Interviewer: The target is an Smr domain-containing protein from Mycoplasmatota, perhaps only one domain of it. Target sequence: MGFLPKVLDLHGYDISKATAVVMNALYELKNSEYDHDYIDIITGNGTGALKLQVESILEKEQCNFDFLNDSRSIIRVYKD
The binder is an antibody Fv, with its heavy chain marked H: and its light chain L:. Starting design: VH: EVQLVESGGGLVQPGGSLRLSCAASGFDLDDYLISWVRQAPGKGLEWVANILGDDSSKYYLDSLKGRFTISRDNAKNSLYLQMNSLRAEDTAVYYCARLPVRGDGGAAPWGQGTLVTVSS VL: DIQMTQSPSSLSASVGDRVTITCRASQGIDDDLAWYQQKPGKAPKLLLYAASTLQSGVPSRFSGSGSGTDFTLTISSLQPEDFATYYCQQQYNNRYTFGQGTKVEIK

The two are predicted to dock like this:
């Protein structure tokens, strides 16, 4: 059984690891047994590479999401 | 080095107001879930409020809702707790903390706390 | 709110003892549980998160287990610096409530 936290912090991850973790999180988010309506993903402000990669993944996977701050470093991704 | 430093505590009469500050260094508050946690003398830890991002993700202990407001000033990299209509039971050491979340690679800094005393 | 109940509220133990502290949630919280250590006059220190993940710099004698509603913190061989109060905290929702604490005292 996979447990998906409500907040996932990607600070310090390289692109490859972040991609793998986010793809797994999206898979678990769609699990019918997942109790939360969303997950919040923190990408950090760094160079911006994680922000762009995560946003690209979410767009390709056709997820609904919002940014929670002006820097767009925190993304709320909805289950639906 | 990541660090949180609280300030603004002091003695206040019941019904009064006080604004606590928490200054962060070594990381941007904008990018993390940050909390206020309090501890009455001789008592356990009590979660007060969380903020993640801007205004859309602020959460409060139910008994404090309407009296306490968490906020953030990104330009000063500072967190605030506005406390109104203070009561004797609000007497506590108030901590700000970056609480652990899955993925966060190591630091879980807490401030040293600031004492708020509500007394006649 | 999710209520977190720790047991026991206090215990007395000797250096070298195996110490077990439990934490029960009023509803399922998956593995979204953290454990903290606090010494008098000091801020809390994170020991574990995600029920069983050891925080960097924390000695391996600390371990955690559990999921759902029942969680355990274990100190395999108590050391003099481990006499403190321990708290669990649920992180399942946006309202991160603590247990009441467990004081570990020298016998």
């Amino acid at each position: 059984m996979g447990f998906l936290p409500k907040v996932l912090d990607l600070h310090g991850y390289d692109i490859s690891k972040a991609t793998a973790v986010v793809m797994n999180a999206l898979y678990e988010l769609k699990n019918s047994e997942y109790d939360h309506d969303y997950i919040d993903i923190i990408t950090g402000n760094g160079t911006g590479a994680l922000k762009l990669q995560v946003e690209s993944i979410l767009e390709k996977e056709q997820c609904n999401f919002d940014f929670l701050n002006d820097s767009r470093s925190i993304i709320r991704v909805y289950k639906d | 080095e990541v660090q949180l430093v609280e300030s603004g505590g002091g003695l206040v009469q019941p019904g009064g107001s006080l604004r606590l500050s928490c200054a962060a260094s070594g990381f941007d508050l904008d990018d993390y879930l940050i909390s206020w946690v309090r501890q009455a003398p001789g008592k356990g830890l009590e979660w007060v409020a969380n903020i993640l991002g801007d205004d859309s993700s602020k959460y409060y202990l139910d008994s404090l809702k309407g009296r306490f407001t968490i906020s953030r000033d990104n330009a000063k990299n500072s967190l605030y707790l506005q406390m109104n209509s203070l009561r004797a039971e609000d007497t506590a050491v108030y901590y700000c903390a970056r609480l652990p979340v899955r993925g966060d690679g190591g630091a879980a800094p807490w401030g040293q706390g600031t004492l708020v005393t509500v007394s006649s | 709110d999710i209520q977190m109940t720790q047991s026991p509220s206090s215990l007395s133990a000797s250096v070298g003892d195996r110490v077990t502290i439990t934490c029960r949630a009023s509803q399922g919280i998956d593995d979204d549980l953290a454990w903290y250590q606090q010494k008098p006059g000091k801020a809390p220190k994170l020991l574990l998160y995600a029920a069983s993940t050891l925080q960097s710099g924390v000695p391996s004698r600390f371990s955690g287990s559990g999921s759902g509603t029942d969680f355990t913190l274990t100190i395999s061989s108590l050391q003099p610096e481990d006499f403190a109060t321990y708290y669990c905290q649920q992180q399942y929702n946006n309202r991160y409530t603590f247990g009441q604490g467990t004081k570990v005292e020298i016998k």
How does it sit on the target?

Designer: Numbering simply runs along each chain. In CDR-H1, H:D30 and H:D31 hydrogen-bond to target N69, S71, N45 and S73. In CDR-H2, H:L52 packs on V7, D40, I42 and I74, H:D54 pairs backbone to backbone with L68, and H:S57 bonds to R76. In CDR-H3, H:V101 packs on V7 and D9, with H:R102 and H:D104 beside it. The light chain reaches F3, D35, H36 and K6. The structures are computed, and every binding effect we discuss comes from a model's scoring of the predicted interface; nothing here is measured. Each candidate is compared with the parent, meaning the best design so far.

Interviewer: I would like to ask, if you don't mind, whether H:D31->H, H:G103->W and L:Y92->R together are bad news for binding.

Designer: Yes, bad news: predicted binding is worse, so the start remains the parent. H:D31 bonds to target N45 and S73, H:G103 lies lightly against D9 and Y13, and L:Y92 bonds to D35 and packs on H36. The new pose is too uncertain to read. Losing the H:D31 bonds may contribute, but the three substitutions can't be separated.

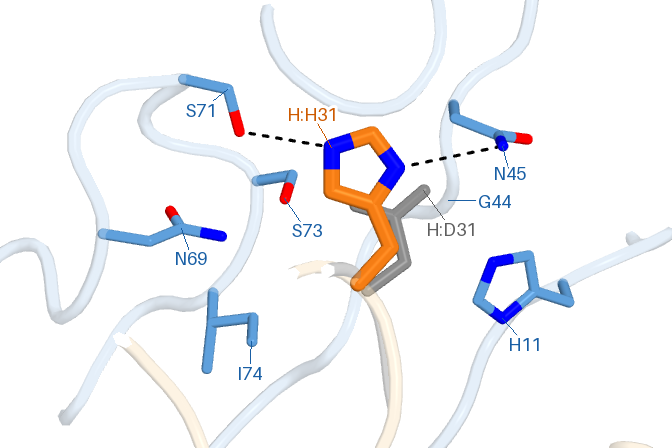
H:D31->H, with the old side chain in gray, the new one in orange and target residues including N45, N69 and S73 in blue. Dashes in these pictures mark polar contacts in a single prediction; a bond that most other predictions lack is treated as absent in the text.

Interviewer: True or false: compared with the parent, H:D54->I changes binding to the target very little.

Designer: False; predicted binding deteriorates, and the parent stays. H:D54 packs on target N69 and sits near D70, which is also negative. Isoleucine keeps the backbone pairing with L68 but loses the N69 contact. So removing the like charge brings no predicted gain, perhaps because a greasy side chain is a poor substitute beside polar N69.

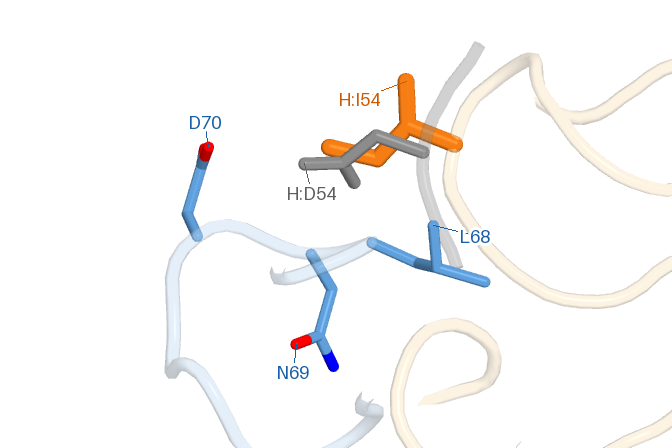
H:D54->I near target L68, N69 and D70.

Interviewer: Are H:S57->K, H:Y59->W and L:D31->Y harmful or helpful as a set?

Designer: Harmful, apparently: the set is predicted to bind worse, and the parent is unchanged. H:S57 hydrogen-bonds to target R76, H:Y59 lightly touches Y38 and R76, and L:D31 grazes F3. The model gives no reliable pose for the replacements. Lysine would bring a second positive charge close to R76, which is a plausible part of the trouble, though not an isolated one.

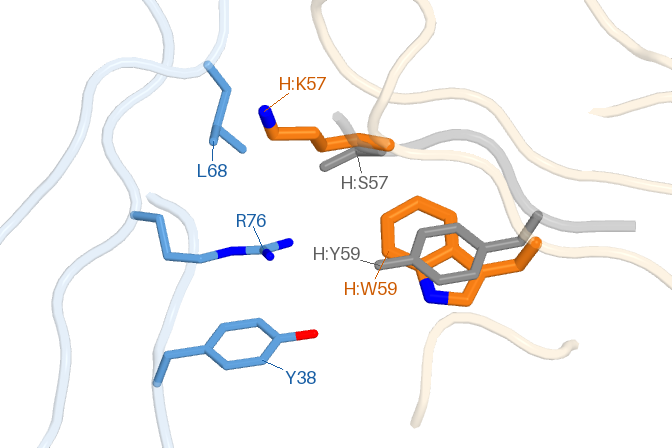
H:S57->K and H:Y59->W near target Y38, L68 and R76.

Interviewer: Is H:D104->L bad news for the binder, if I may ask?

Designer: No, it's good news: binding is predicted to improve, and this candidate becomes the parent. H:D104 packs on target D9 although both are negative. Leucine still packs there, and its backbone now pairs with the backbone of D9. The likely benefit is that two like charges no longer face each other.

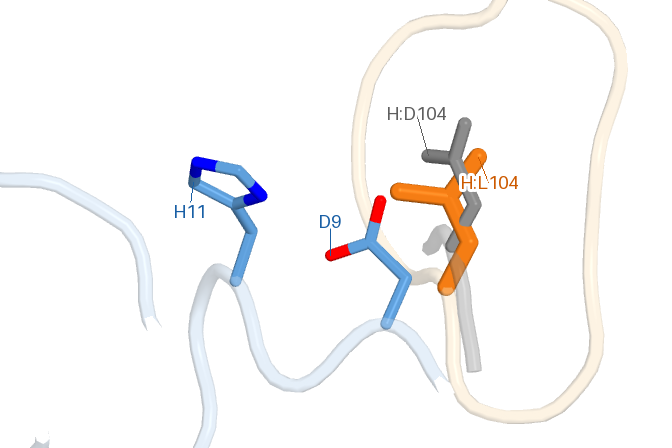
H:D104->L near target D9 and H11.

Interviewer: Back to CDR-H2. True or false: H:D54->S makes very little difference to binding, compared with the new parent.

Designer: False; binding is predicted to deteriorate, so the leucine design stays as parent. Serine keeps the backbone pairing with target L68, and L:Y92 even gains packing on K6. The listed contacts don't explain the loss. What serine shares with the earlier isoleucine is the absence of aspartate's negative charge.

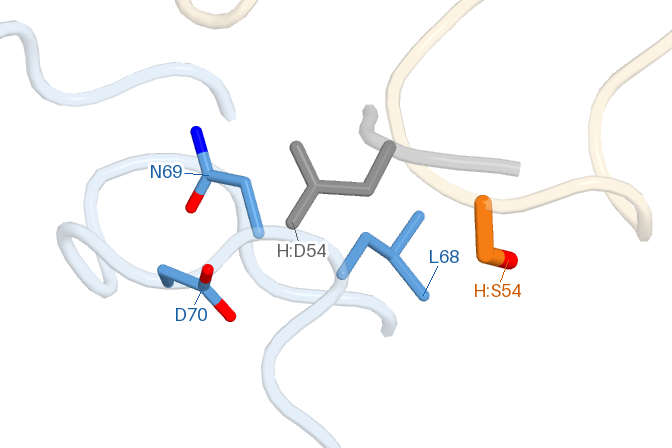
H:D54->S near target L68, N69 and D70.

Interviewer: What about H:V101->F, H:G103->K and H:L104->K together: harmful or helpful?

Designer: Harmful, apparently, and by a large predicted margin; the parent holds. H:V101 packs on target V7 and D9, the backbone of H:G103 bonds to Y13, and H:L104 packs on and pairs with D9. The new arrangement isn't predicted with confidence. Bulk may be to blame, since phenylalanine outgrows valine and lysine far outgrows glycine. Any attraction between the lysines and D9 doesn't rescue the set.

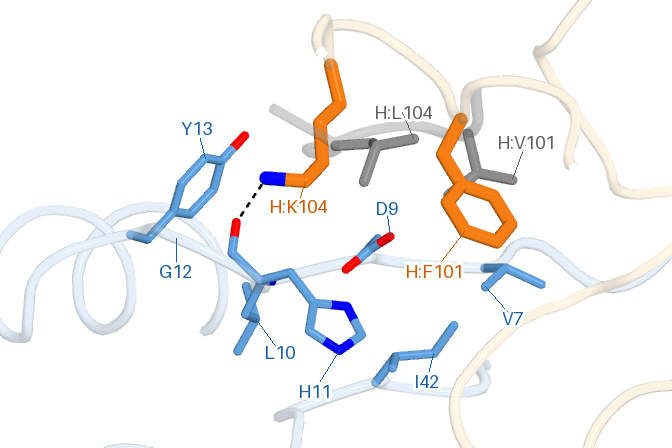
H:V101->F and H:L104->K near target V7, D9 and Y13.

Interviewer: Would H:D31->E, H:L33->G and L:R95->H, made together, be bad news for binding?

Designer: Yes, very bad news in the prediction, and the parent is kept. The side chain of H:D31 bonds to both the backbone and side chain of target N45 and packs on S73. H:L33 lightly touches V7 and I42, while L:R95 has no steady contact. The replacements have no trustworthy pose. Glycine removes a greasy side chain beside V7 and I42, a possible cause, but glutamate's effect can't be split from it.

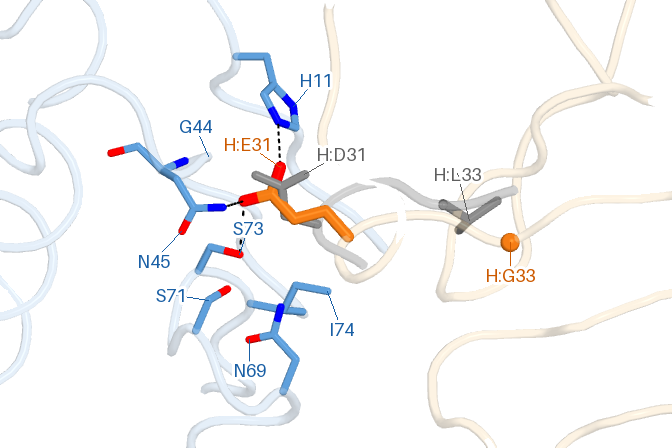
H:D31->E and H:L33->G near target N45, S73 and I74.

Interviewer: True or false: H:D31->I, H:S57->G and H:R102->L leave binding much as it is in the parent.

Designer: False; predicted binding deteriorates badly, and the parent remains. H:D31 holds target N45, H:S57 bonds to R76, and the backbone of H:R102 pairs with that of D9. No dependable pose shows what survives. Neither isoleucine nor glycine has a side chain that can hydrogen-bond, so those polar links are probably lost, though the share of each substitution is unknown.

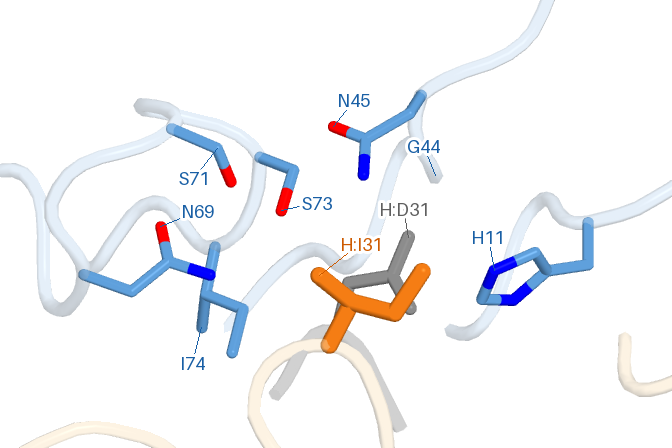
H:D31->I near target H11, N45, S71 and S73.

Interviewer: H:D30->F, H:D54->S and H:Y59->F: harmful or helpful?

Designer: Harmful, apparently, with a large predicted loss; no change of parent. The backbone of H:D30 bonds to target N69, H:D54 pairs with L68, and H:Y59 brushes Y38 and R76. The new pose is unclear. H:D54->S is already predicted to hurt alone, but this drop is larger. Phenylalanine beside polar N69 may add to it, though H:Y59->F is also in the mix.

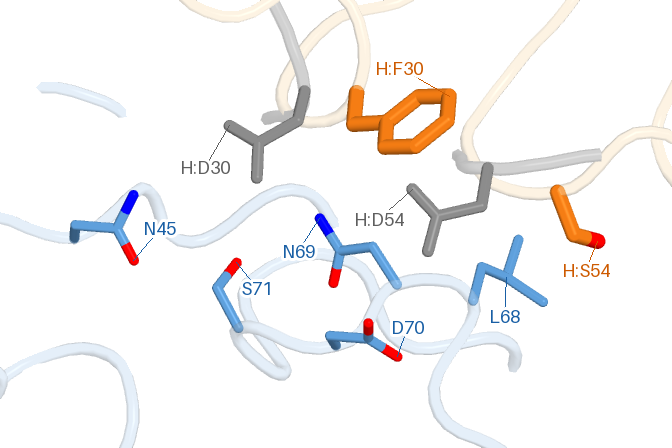
H:D30->F and H:D54->S near target N45, L68, N69 and S71.

Interviewer: I'd also like to ask whether H:G105->D is bad news.

Designer: Neither good nor bad: predicted binding is about the same, and the parent stays. H:G105 has no steady contact with the target, and neither does the aspartate. A side chain that reaches nothing would be expected to change little, even when it adds a charge.

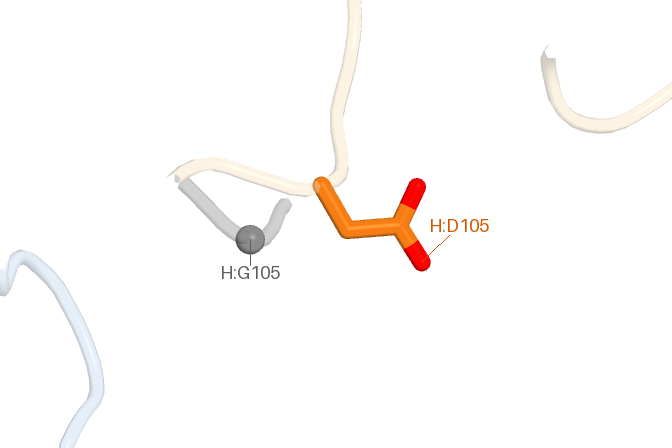
H:G105->D, with no target residue close enough to be drawn.

Interviewer: True or false: H:G53->E, H:R102->Y and H:G103->N together barely alter binding.

Designer: False; binding is predicted to deteriorate sharply, so the parent is retained. H:G53 lies lightly against target L68, N69 and I74, the backbone of H:R102 pairs with D9, and that of H:G103 bonds to Y13. The replacements can't be placed reliably. Glutamate is much larger than glycine and may crowd L68 and its neighbors, but the set doesn't show which substitution costs most.

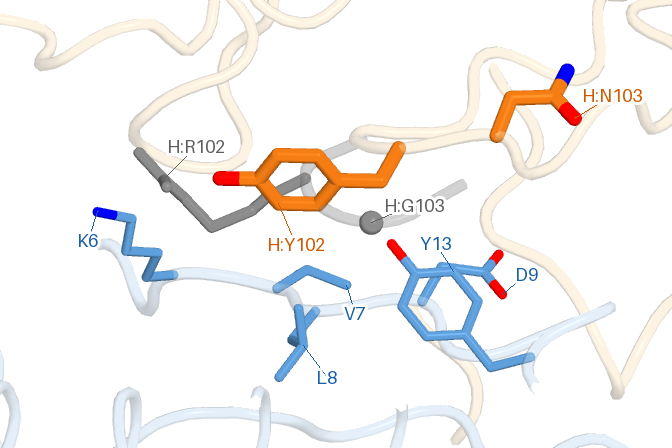
H:R102->Y and H:G103->N, the variant laid onto the earlier design's pose, near target D9 and Y13.

Interviewer: Is H:S56->I harmful or helpful?

Designer: Harmful, apparently: predicted binding is worse, and the parent stands. H:S56 only grazes target R76, and isoleucine has no steady contact at all. A greasy side chain offers little to a charged arginine, which may be why even that light touch disappears.

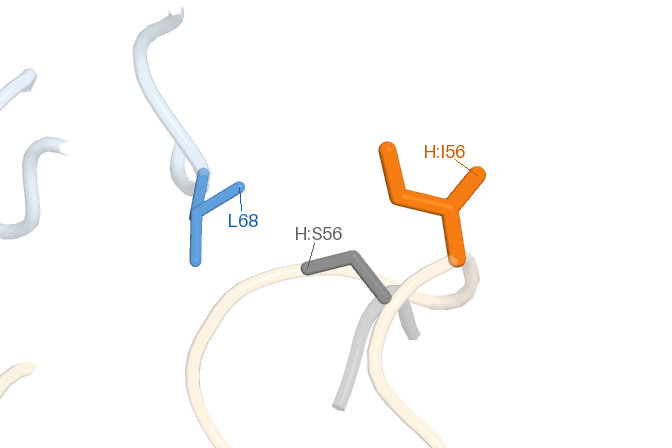
H:S56->I, with target L68 drawn.

Interviewer: Now H:Y59->T by itself. Is that bad news for binding?

Designer: Yes, bad news: it is predicted to bind worse than the parent, which stays in place. Tyrosine's light touch on target Y38 and R76 goes. So do the H:G103 bond to Y13 and both H:L104 contacts with D9. The light chain gains L:Y92 packing on K6 and an L:N94 backbone pairing with P5, evidently not enough. Threonine is smaller and lacks the aromatic ring, a likely reason that the Y38 side is left emptier.

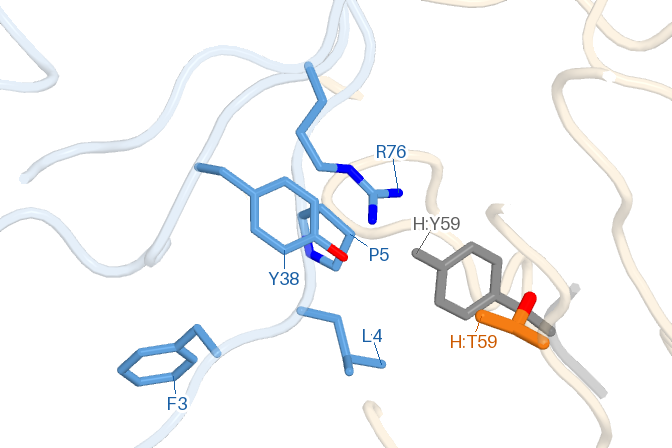
H:Y59->T near target P5, Y38 and R76.

Interviewer: True or false: H:L33->Y, H:Y59->E and L:N94->F change binding very little.

Designer: False; predicted binding deteriorates greatly, and the parent is unchanged. H:L33 touches target V7 and I42 lightly, H:Y59 touches Y38 and R76, and L:N94 brushes V7 and D40. There is no firm pose for the new side chains. Tyrosine is bulkier and more polar than leucine, so it may suit V7 and I42 less well, but nothing isolates it.

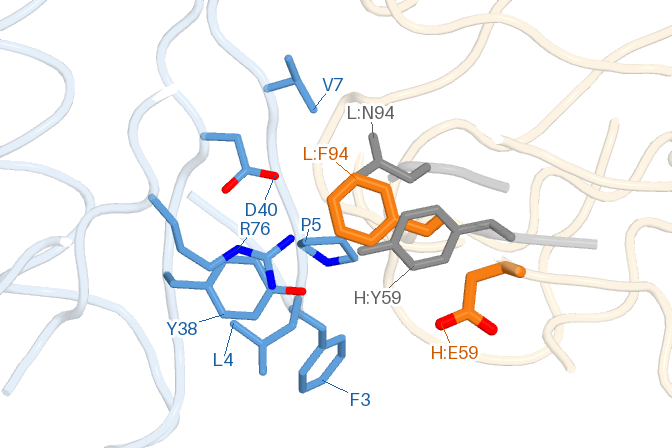
H:Y59->E and L:N94->F near target P5, V7, Y38 and R76.

Interviewer: H:G53->S is a smaller step than glutamate. Harmful or helpful?

Designer: Harmful, apparently: binding is predicted to be worse, and the parent remains. Serine gains packing on target L68, but the neighboring H:D54 loses its backbone pairing with that same residue. Even a small side chain here may cost more than it contributes.

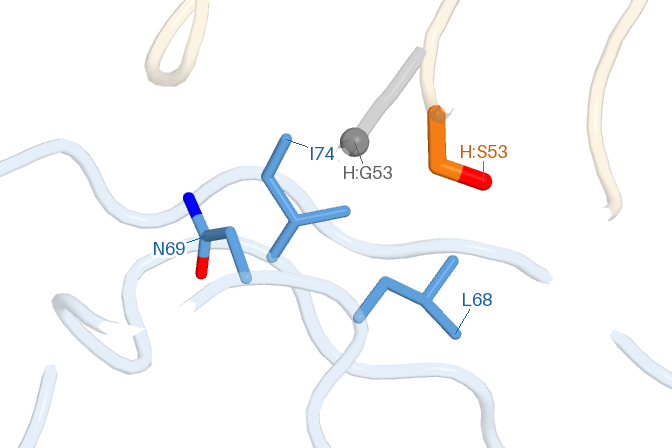
H:G53->S near target L68, N69 and I74.

Interviewer: Next, H:P100->Y, H:A107->S and L:D30->N together. Bad news?

Designer: No, very good news: a large predicted improvement, and this candidate becomes the parent. H:P100 and H:A107 have no steady target contact before or after. L:D30 has none in the old parent, whereas L:N30 packs on target F3 and hydrogen-bonds to D35. H:D31 also gains packing on N45. Neutral asparagine probably suits negative D35 better than aspartate does, but the gain belongs to the set, not provably to L:N30.

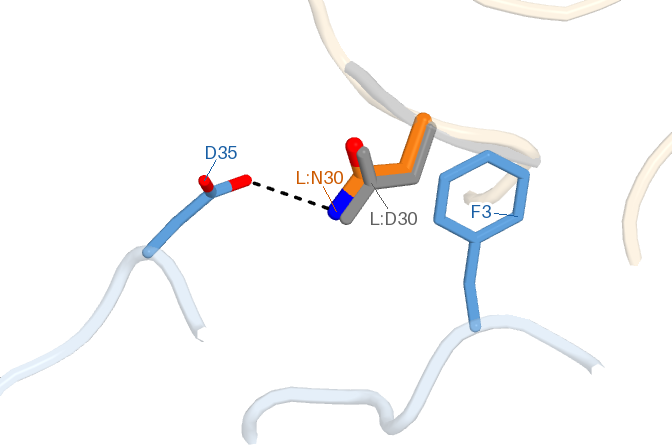
L:D30->N, the old binder laid onto the new pose, near target F3 and D35.

Interviewer: True or false: against this new parent, H:D31->L, L:D31->W and L:N94->R matter very little.

Designer: False; predicted binding deteriorates severely, and the parent keeps its place. H:D31 packs on target H11, G44 and N45 and bonds to N45 and S73. L:D31 packs on F3, and L:N94 on K6. The new pose is not reliable. Leucine cannot replace aspartate's hydrogen bonds, a probable factor, though the light-chain substitutions may matter too.

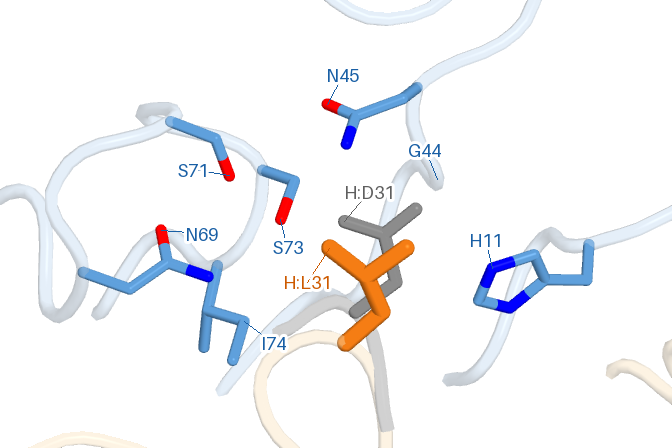
H:D31->L near target H11, G44, N45 and S73.

Interviewer: And H:R102->W: harmful or helpful?

Designer: Neither, apparently: predicted binding is about the same, so the parent is kept. Arginine's side chain bonds to the backbone of target F3 and packs on P5. Tryptophan gives up that bond, still packs on P5, and adds L8 and V21. The backbone pairing with D9 persists. Greasy packing seems to offset the lost polar contact.

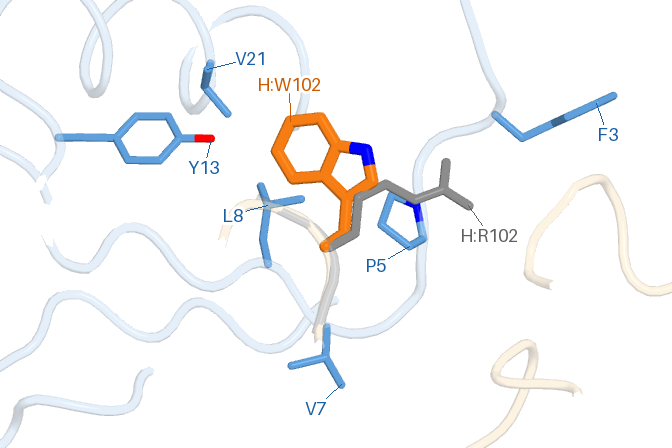
H:R102->W near target F3, P5, L8 and V21.

Interviewer: So which design comes out on top?

Designer: The parent carrying H:D104->L, H:P100->Y, H:A107->S and L:D30->N. It is predicted to bind far better than the start, with a confident modelled interface.
Final design: VH: EVQLVESGGGLVQPGGSLRLSCAASGFDLDDYLISWVRQAPGKGLEWVANILGDDSSKYYLDSLKGRFTISRDNAKNSLYLQMNSLRAEDTAVYYCARLYVRGLGGSAPWGQGTLVTVSS VL: DIQMTQSPSSLSASVGDRVTITCRASQGINDDLAWYQQKPGKAPKLLLYAASTLQSGVPSRFSGSGSGTDFTLTISSLQPEDFATYYCQQQYNNRYTFGQGTKVEIK

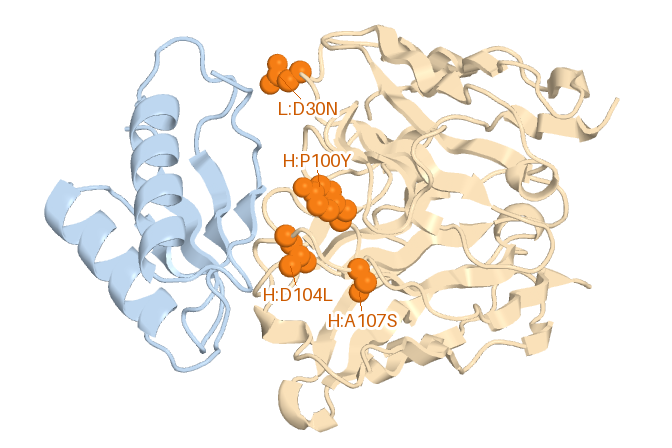
The whole final complex, target in pale blue and binder in pale orange, with the side chains that differ from the start as orange spheres.

Interviewer: What, then, does this target want from a binder?

Designer: The predictions favor a polar CDR-H1. H:D31 holds N45 and S73, and every set replacing it, with histidine, glutamate, isoleucine or leucine, is predicted to lose, though never in isolation. H:D30 beside N69 looks similar, on thinner evidence.

In CDR-H2, they favor keeping H:G53 small, H:D54 acidic, H:S56 polar and H:Y59 aromatic; single substitutions at each are predicted to hurt. H:L52 supplies greasy packing on V7, I42 and I74 and is never varied.

In CDR-H3, a greasy, uncharged side chain at H:104 suits D9. H:V101 and H:G103 seem best left compact, though they change only in groups. H:R102 tolerates tryptophan. On the light chain, asparagine at L:30 is promising near F3 and D35, with its credit shared.

What to avoid is an acid facing D9, bulk at H:G53, and greasy replacements for the polar side chains around N45 and N69. Like charge alone is no veto, though: H:D54 sits near D70, and both of its single replacements are predicted to be worse.